Client: The site on my target, mycothiol acetyltransferase from Methanobrevibacter, mixes greasy and aromatic side chains with glutamates and exposed backbone. How does a 69-residue minibinder cover the greasy parts while satisfying the polar ones?

The target sequence: MKVRKFVLEDLKRVYEIENMSFNQSYEINIFKQLYEMGVGFLVAEKDNYVIGYIIFWIKNDREGHIISIAVDKNYRRLGVGSKLLSRAINVLSLLEIDKVMLEVNENNNSAVEFYKSFKFRIDRIVPNYYENQDGAIVMYLPTDW

The starting binder: DLYERLREKLRNFLDSSDPKEAFRELAEAFKEFQKNGGDSEEAKRLRQEAFIALLHGQRRLGISFSFSQ

Modelled complex:
């Protein structure tokens, strides 16, 4: 398994993973637009088959933000999410980013524990953030230098 | 000015007590900016900011819309 830059040939697989992962899926053109805008966009590949992706960007001169991360549900528990996140953090650190930010639904306990295992800290809780009135936990990882 | 209109709608969406209507207005301003907003570095940056706000808004609000043009 390896992590590499997204290419347009990956578009169909990324869209399939998105549809399996989220109730309100992004349309396929959204991924094409993200690529064209030059945001961070990496895929995980096993045996020439894309099994996960991560999208991130530089929000300002010193702050990176994880936009989306998803792993094909049939390839979970192989450390795919960890490899994707580690590589994105490394890329952002090399670009002199001071911290990496993300938001997660407060009731998604497995995702919260996943990010805590990467030493993400809770910045704040935004109540009633989602349509169903769930709050969001805003988390950050300082990139020390 | 298309740039200023998009910035205004972005700010309104971030601050709004009626986020679904503000989201729709941001999406319309974004579509017009894609057609006519130019390609300066400031325009590219505002395009990124607005697009990412719309993506978060889609996840947050359960709204789907197309950005195609």

Consultant: The structures and effects I describe come from a structural model, so they are plausible but unverified predictions. The binder starts with its third helix lying across the site. Every change is in the binder, and the partners I name belong to the target. Each step is compared with the working design, the best one so far.

Client: The first step combines Arg45Glu, Leu55Tyr and Ser64Asn. Arg45 rests on target Trp57 and hydrogen-bonds to the backbone of Ile58 and Lys59. Leu55 sits against Tyr26, Ile30 and Leu34, while Ser64 grazes Gln24.

Consultant: Predicted affinity is lower, so the working design stays. Glu45 has no lasting partner, and Asn64 only brushes Ser25. Tyr55 reaches target Ile67 but loses both the packing and a backbone hydrogen bond with Tyr26, so the ring may be too bulky here.

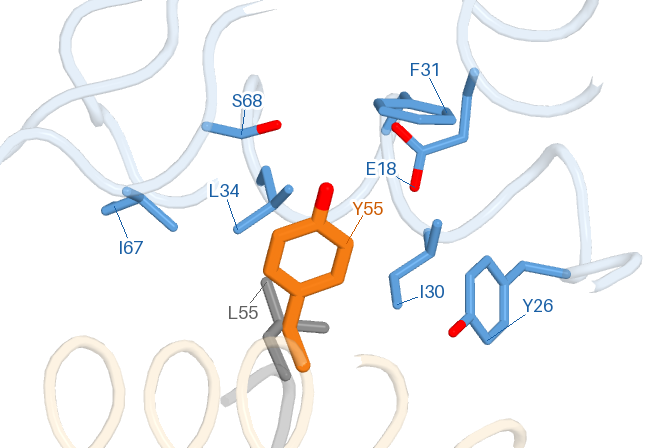
Leu55Tyr near target Tyr26, Ile30, Leu34 and Ile67, with the old side chain gray, the new one orange and target residues blue. The close-ups each come from a single predicted structure, whose polar contacts are dashed; the discussion ignores those that don't recur across predictions.

Client: What about Gln48Lys with Leu55Val? Gln48 lies against target Met37 and Trp57 and hydrogen-bonds to the Met37 backbone, and Leu55 has the partners just described.

Consultant: Predicted affinity is about the same, and neither is kept. Lys48 reproduces the glutamine's contacts, probably because it also has a long stem and a hydrogen-bond donor at its tip. The smaller Val55 still meets Tyr26 and Ile30. Binder Arg45 loses its contacts at no evident cost.

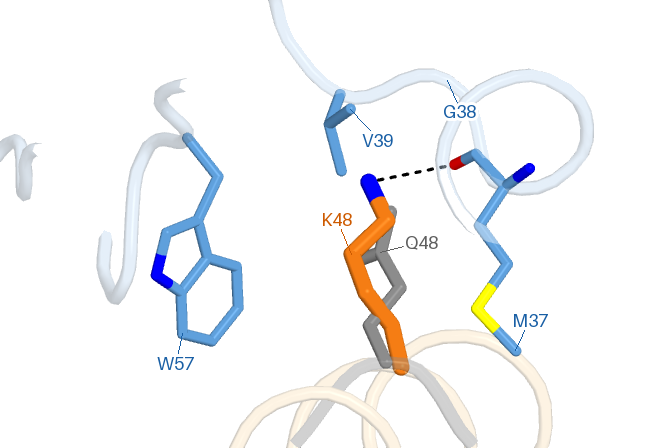
Gln48Lys beside target Met37 and Trp57.

Client: And Ser64Asp with Phe67Val, in the binder's tail? Ser64 skims target Gln24, and Phe67 leans on Ile30.

Consultant: The pair is expected to leave affinity essentially unchanged and is set aside. Val67 still touches Ile30, so that contact seems not to need a ring. Asp64 lands near the like-charged Glu27, apparently a tolerable repulsion in a loop.

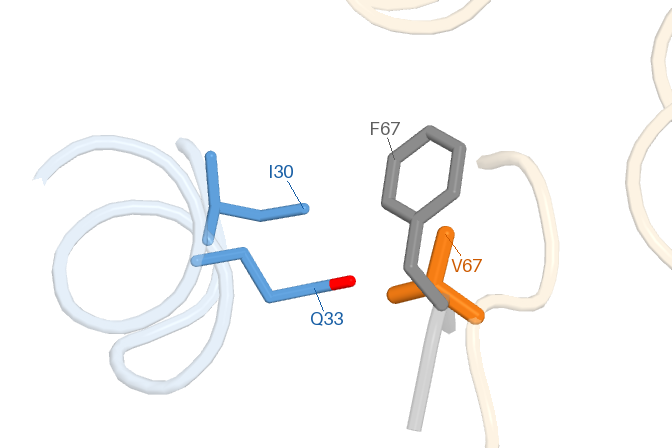
Phe67Val near target Ile30 and Gln33.

Client: Suppose we take Phe30Pro and Glu49Asp. Binder Phe30, in the second helix, hardly reaches target Met37, while Glu49 lies against Trp57.

Consultant: This version is predicted to bind about as well, so nothing carries forward. Neither new residue holds a steady contact. Proline usually strains a helix and the shorter aspartate leaves Trp57, but new packing by binder Ile52 on Met37 and Phe65 on Ile30 may compensate.

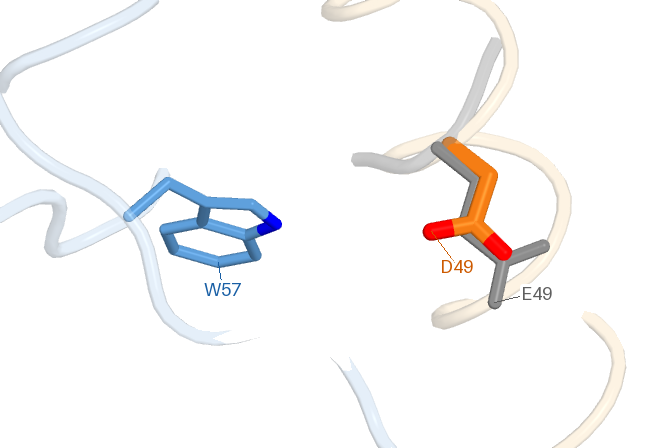
Glu49Asp next to target Trp57.

Client: How do Gln48Asn and Leu55Phe fare? Gln48 spans target Met37 and Trp57, and Leu55 meets Tyr26, Ile30 and Leu34.

Consultant: They are predicted to weaken binding and are dropped. The shorter Asn48 keeps its packing on Met37 but loses the hydrogen bond and Trp57. Phe55, like the tyrosine earlier, trades Tyr26 for Ile67. That again suggests a ring fits poorly, though either change could be responsible.

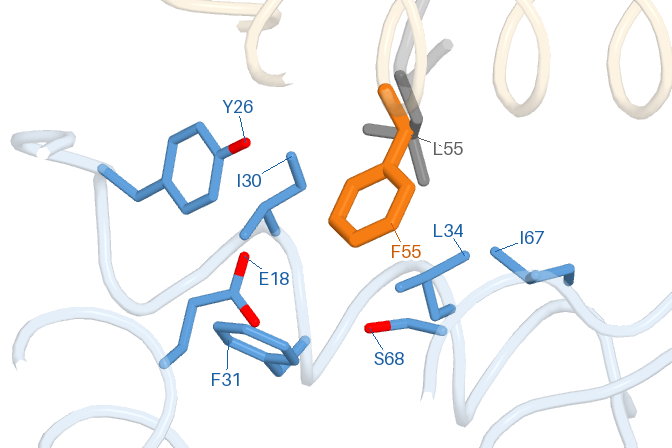
Leu55Phe among target Tyr26, Ile30, Leu34 and Ile67.

Client: Next come Arg45Asn, Arg59Trp and Leu61Asn. Arg45 lies on target Trp57, and Leu61 grazes Glu131. Arg59 forms a salt bridge with Glu18, rests against Phe22 and Tyr26, and hydrogen-bonds to Ser68 and the Gln24 backbone.

Consultant: The design is predicted to bind far worse and is discarded. It has no reliable placement on the target, so I can't describe new contacts. Arg59Trp is a reasonable suspect, since tryptophan cannot replace the charge facing Glu18, but the changes aren't separated.

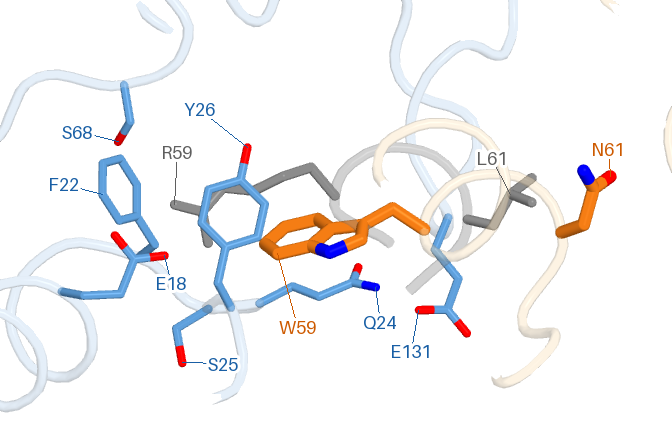
Arg59Trp and Leu61Asn with target Glu18, Phe22, Tyr26 and Glu131.

Client: What of Arg60Tyr with Leu61Phe? Arg60 lies along target Tyr129 and hydrogen-bonds to its backbone, and its own backbone pairs with that of Glu131. Leu61 only skims Glu131.

Consultant: Predicted affinity is much lower, and the working design stands. Again the binder's position is too uncertain to read contacts. Arginine offers a flexible stem and a flat tip rich in donors, which a rigid ring may be unable to imitate at this loop. Phe61 could also contribute.

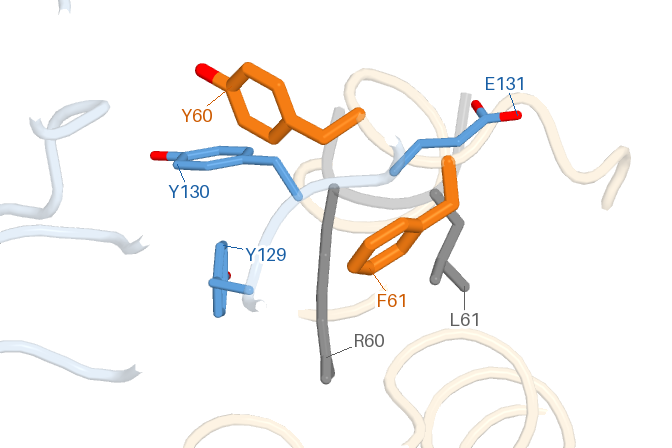
Arg60Tyr and Leu61Phe by target Tyr129, Tyr130 and Glu131.

Client: Consider Arg47Ala and Gln58Ala. Arg47 brushes target Met37, and Gln58 hydrogen-bonds to the Ser25 backbone.

Consultant: Together they are expected to reduce affinity, so they aren't adopted. Ala47 still brushes Met37, while Ala58 merely grazes Gln24. A methyl group cannot replace glutamine's amide, which makes the lost hydrogen bond the likelier cause.

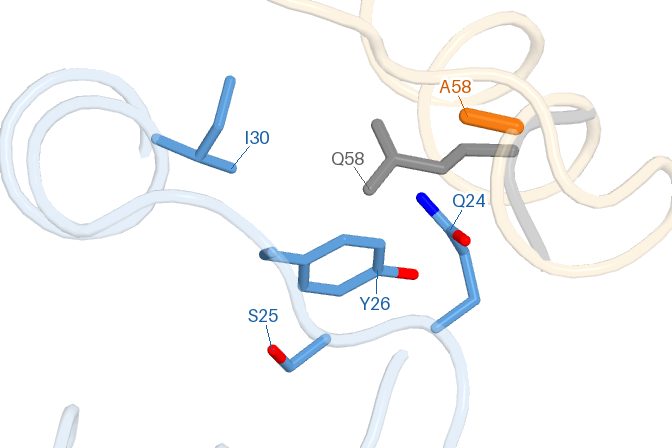
Gln58Ala near target Gln24, Ser25 and Tyr26.

Client: Now Glu8Lys, Leu55Val and His56Gln. Glu8, in the first helix, has no steady partner. Leu55 sits against target Tyr26, Ile30 and Leu34, and His56 against His65.

Consultant: This set is predicted to strengthen binding, and all three enter the working design. Lys8 makes no lasting contact, Val55 keeps Tyr26 and Ile30, and Gln56 lightly touches Tyr26, His65, Ile67 and Glu103. Binder Arg60 adds packing on Tyr130. Valine appeared earlier without a gain, and these contacts don't clearly explain this one.

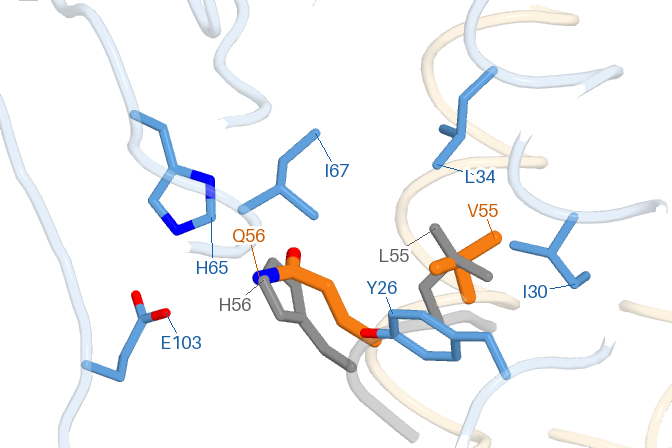
Leu55Val and His56Gln with target Tyr26, Ile30, His65 and Glu103.

Client: From there, what do Gln34Arg, Ile63Phe and Phe65Thr do? All three old residues touch only lightly: Gln34 at target Met37, Ile63 at Gln24, and Phe65 at Glu27 and Ile30.

Consultant: Predicted affinity hardly moves, and none is retained. Arg34 gains a hydrogen bond to Gln33, Phe63 still skims Gln24, and Thr65 has no steady partner. An exposed hydrogen bond competes with water, which may be why it adds little.

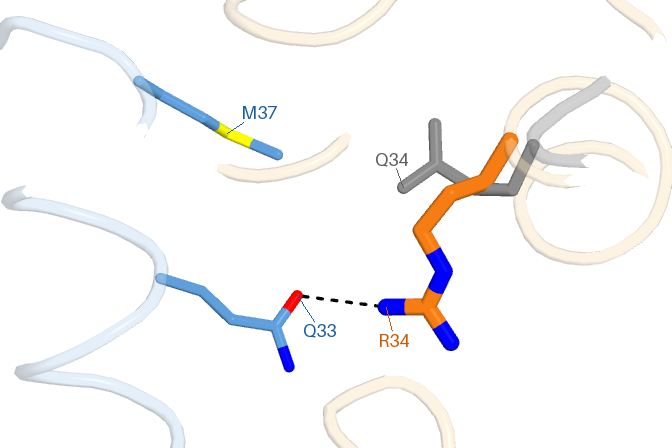
Gln34Arg beside target Gln33 and Met37.

Client: And Lys31Leu with Gln48Ala? Lys31 has no regular contact, while Gln48 bonds to the backbone of target Met37 and rests on Trp57.

Consultant: That combination is predicted to diminish binding and is left behind. Leu31 finds no partner either, and Ala48 scarcely reaches Met37 or Trp57. Together with the asparagine step, this suggests position 48 needs length.

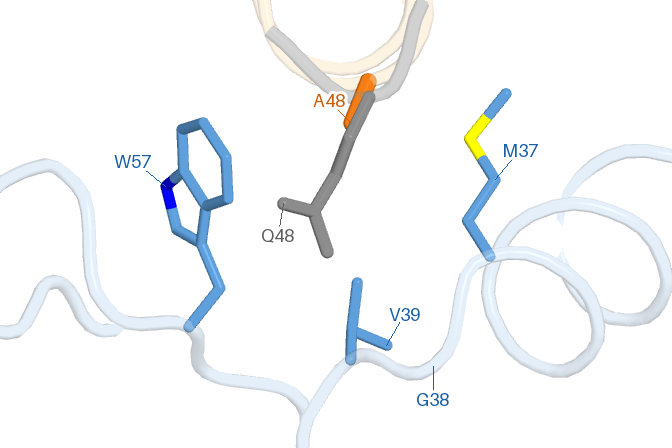
Gln48Ala near target Met37 and Trp57.

Client: What happens with Phe51Gln and Arg60Asp? Phe51 nestles among target Ile30, Gln33, Leu34 and Met37. Arg60 lies on Tyr129 and Tyr130 and bonds to that loop's backbone.

Consultant: They are expected to reduce affinity sharply, so we keep the working design. No dependable arrangement of the complex emerges. Glutamine would put a polar group on a greasy patch, and aspartate would bring a short acid near Glu131. Either could be enough.

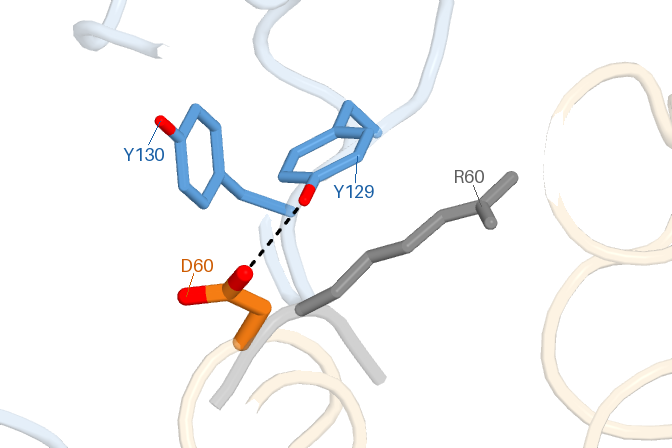
Arg60Asp by target Tyr129 and Tyr130.

Client: Take Gln48Lys with Phe67Leu. Gln48 still engages the target's Met37 backbone and Trp57, and Phe67 now leans on Gln33.

Consultant: The pair is predicted to boost binding, and both join the working design. Lys48 keeps those contacts and adds packing on Met37. Leu67 spreads across Asn29, Ile30 and Gln33, perhaps because a flexible aliphatic chain fits that helix surface better. Binder Gln58 also bonds to the Ser25 backbone, and Phe65 settles on Ile30. Lys48 brought no gain in its earlier pairing, which hints at Leu67 without isolating it.

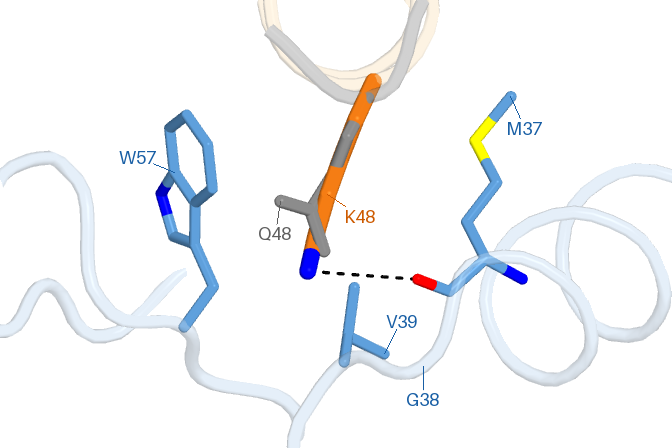
Gln48Lys against target Met37 and Trp57.

Client: How about Asp1Ser and Gln56Lys? Asp1 has no steady partner, and Gln56 grazes target His65, Ile66, Ile67 and Glu103.

Consultant: Predicted affinity is higher, so both carry forward. Ser1 remains without a partner, whereas Lys56 forms a salt bridge with Glu103. That charge pairing is the most visible explanation, though removing the acid at position 1 might help too.

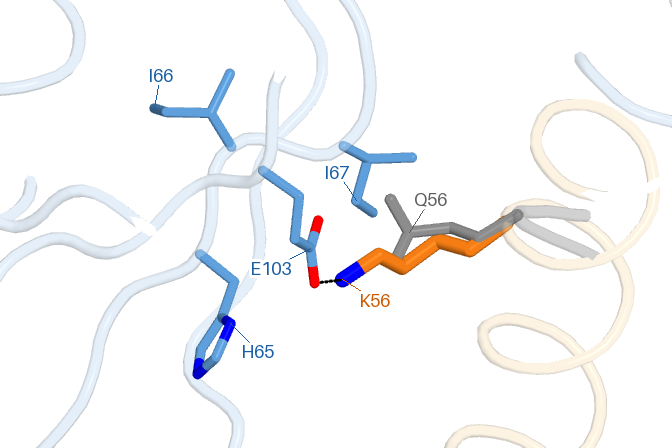
Gln56Lys with target His65, Ile67 and Glu103.

Client: Then Gln34Phe with Glu49Gln? Gln34 now skims target Gln33, and Glu49 rests on Trp57.

Consultant: The design is predicted to bind neither better nor worse, and the working design stays. Phe34 lies against Gln33, and Gln49 keeps the Trp57 contact. Position 49 therefore seems not to need its charge, and extra packing at 34 brings no evident reward.

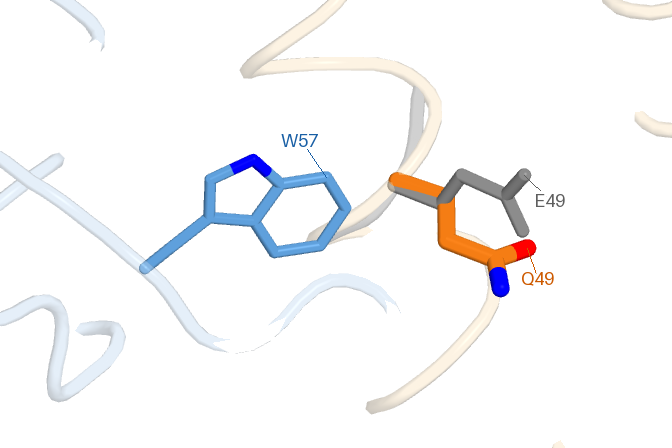
Glu49Gln next to target Trp57.

Client: What about Lys20Glu and Arg59Ala? Lys20 has a salt bridge to target Glu131. Arg59 has one to Glu18 and lies against Phe22 and Tyr26.

Consultant: These are predicted to weaken binding greatly and are rejected. Glu20 has no stable contact, and Ala59 only brushes Tyr26. Both salt bridges vanish along with the aromatic packing, which probably explains the drop, though I can't apportion it.

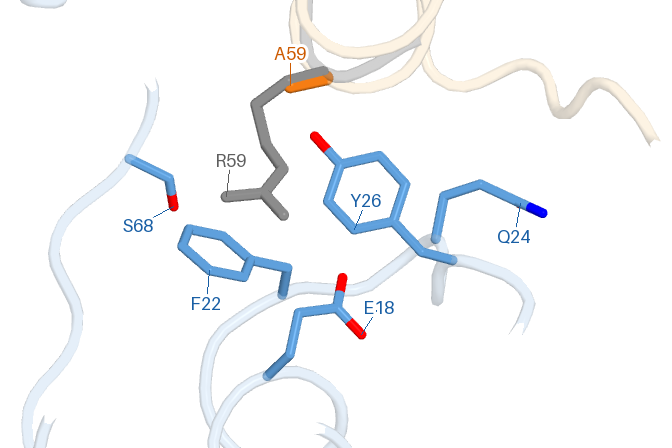
Arg59Ala amid target Glu18, Phe22 and Tyr26.

Client: And Ile52Tyr with Leu61Ala? Ile52 fits against target Trp57 and Ile67, while Leu61 grazes Glu131.

Consultant: This version is predicted to bind worse, so it isn't kept. Tyr52 reaches Met37 and Val39 and stays on Trp57, but leaves Ile67. Ala61 still grazes Glu131. Binder Arg47, Lys48 and Glu49 each lose a contact, suggesting that the ring crowds its neighbors, although losing Leu61 may matter too.

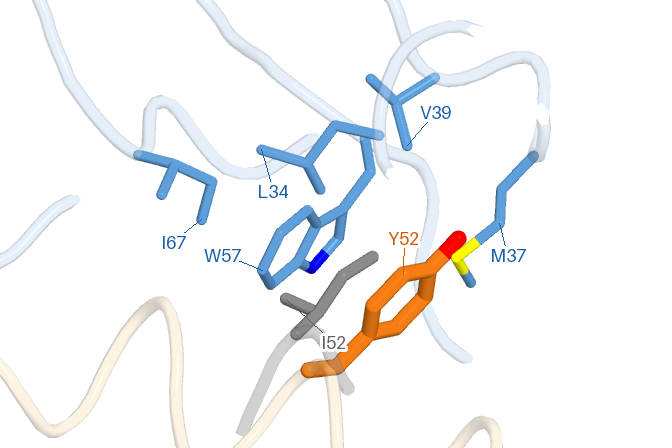
Ile52Tyr among target Met37, Val39, Trp57 and Ile67.

Client: Suppose instead Ile52Val and Lys56Glu. Ile52 touches target Trp57 and Ile67, and Lys56 pairs with Glu103.

Consultant: Predicted affinity is roughly level, and the working design is unchanged. Val52 retains both partners, so a smaller branched chain seems adequate. Glu56 puts a negative charge near Glu103, and the contacts don't explain why that costs so little. It cautions against crediting the earlier gain wholly to the salt bridge.

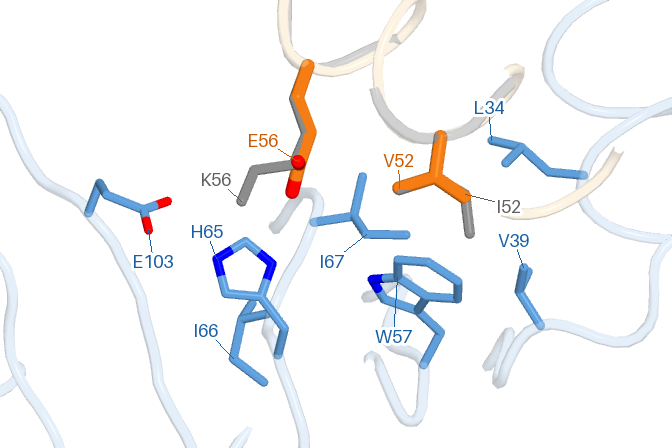
Ile52Val and Lys56Glu with target Trp57, Ile67 and Glu103.

Client: What do Glu49Leu and Leu61Arg do? Glu49 lies on target Trp57, and Leu61 lightly touches Glu131.

Consultant: They are predicted to diminish binding severely and are not taken up. Leu49 still meets Trp57, and Arg61 only skims Gln24 and Glu131. The binder shifts, and its Arg47, Gln58 and Phe65 lose contacts. Every step that replaces Leu61 fares worse, so it may support the binder's own structure, but it never changes alone.

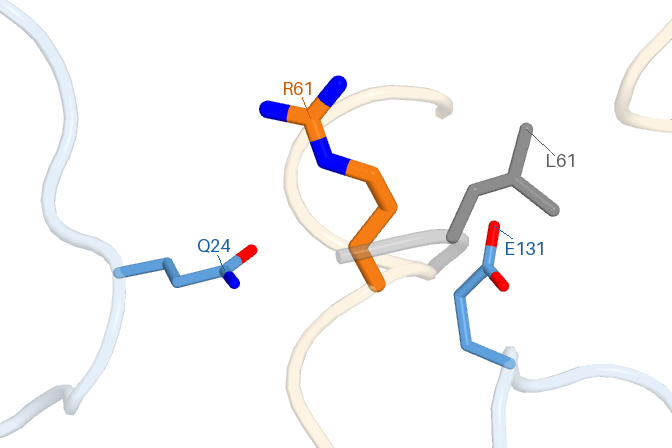
Leu61Arg near target Gln24 and Glu131.

Client: Which design comes out best overall?

Consultant: The working design, carrying Asp1Ser, Glu8Lys, Gln48Lys, Leu55Val, His56Lys and Phe67Leu. It is predicted to bind far better than the start, with a confidently modelled interface.

Its sequence: SLYERLRKKLRNFLDSSDPKEAFRELAEAFKEFQKNGGDSEEAKRLRKEAFIALVKGQRRLGISFSLSQ

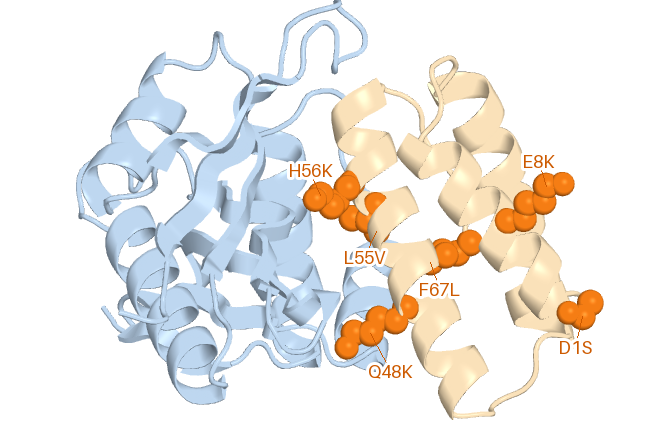
The whole final complex, with the target pale blue, the binder pale orange and side chains that differ from the start as orange spheres.

Client: So what does this target want from a binder?

Consultant: The predictions favor a helix with a hydrophobic center and long polar side chains around it, though they judge changes only in groups. At the center, they favor Phe51 on the target's Ile30, Leu34 and Met37, isoleucine or valine at 52 against Trp57 and Ile67, and valine or leucine at 55 against Tyr26.

Around it, they favor Arg59 between the target's Glu18, Phe22 and Tyr26, Arg60 along Tyr129 and Tyr130, and Lys20 facing Glu131. Position 48 suits lysine or glutamine, long enough to span Met37 and Trp57, and Gln58 supplies a donor to the Ser25 backbone. Lys56 facing Glu103 and Leu67 on the Asn29 to Gln33 surface belong to the best design, but both positions tolerate alternatives.

The predictions argue against rings at 52 or 55, short side chains at 48 or 58, a polar residue at 51, an acid at 20, and replacing Arg59, Arg60 or, less certainly, Leu61.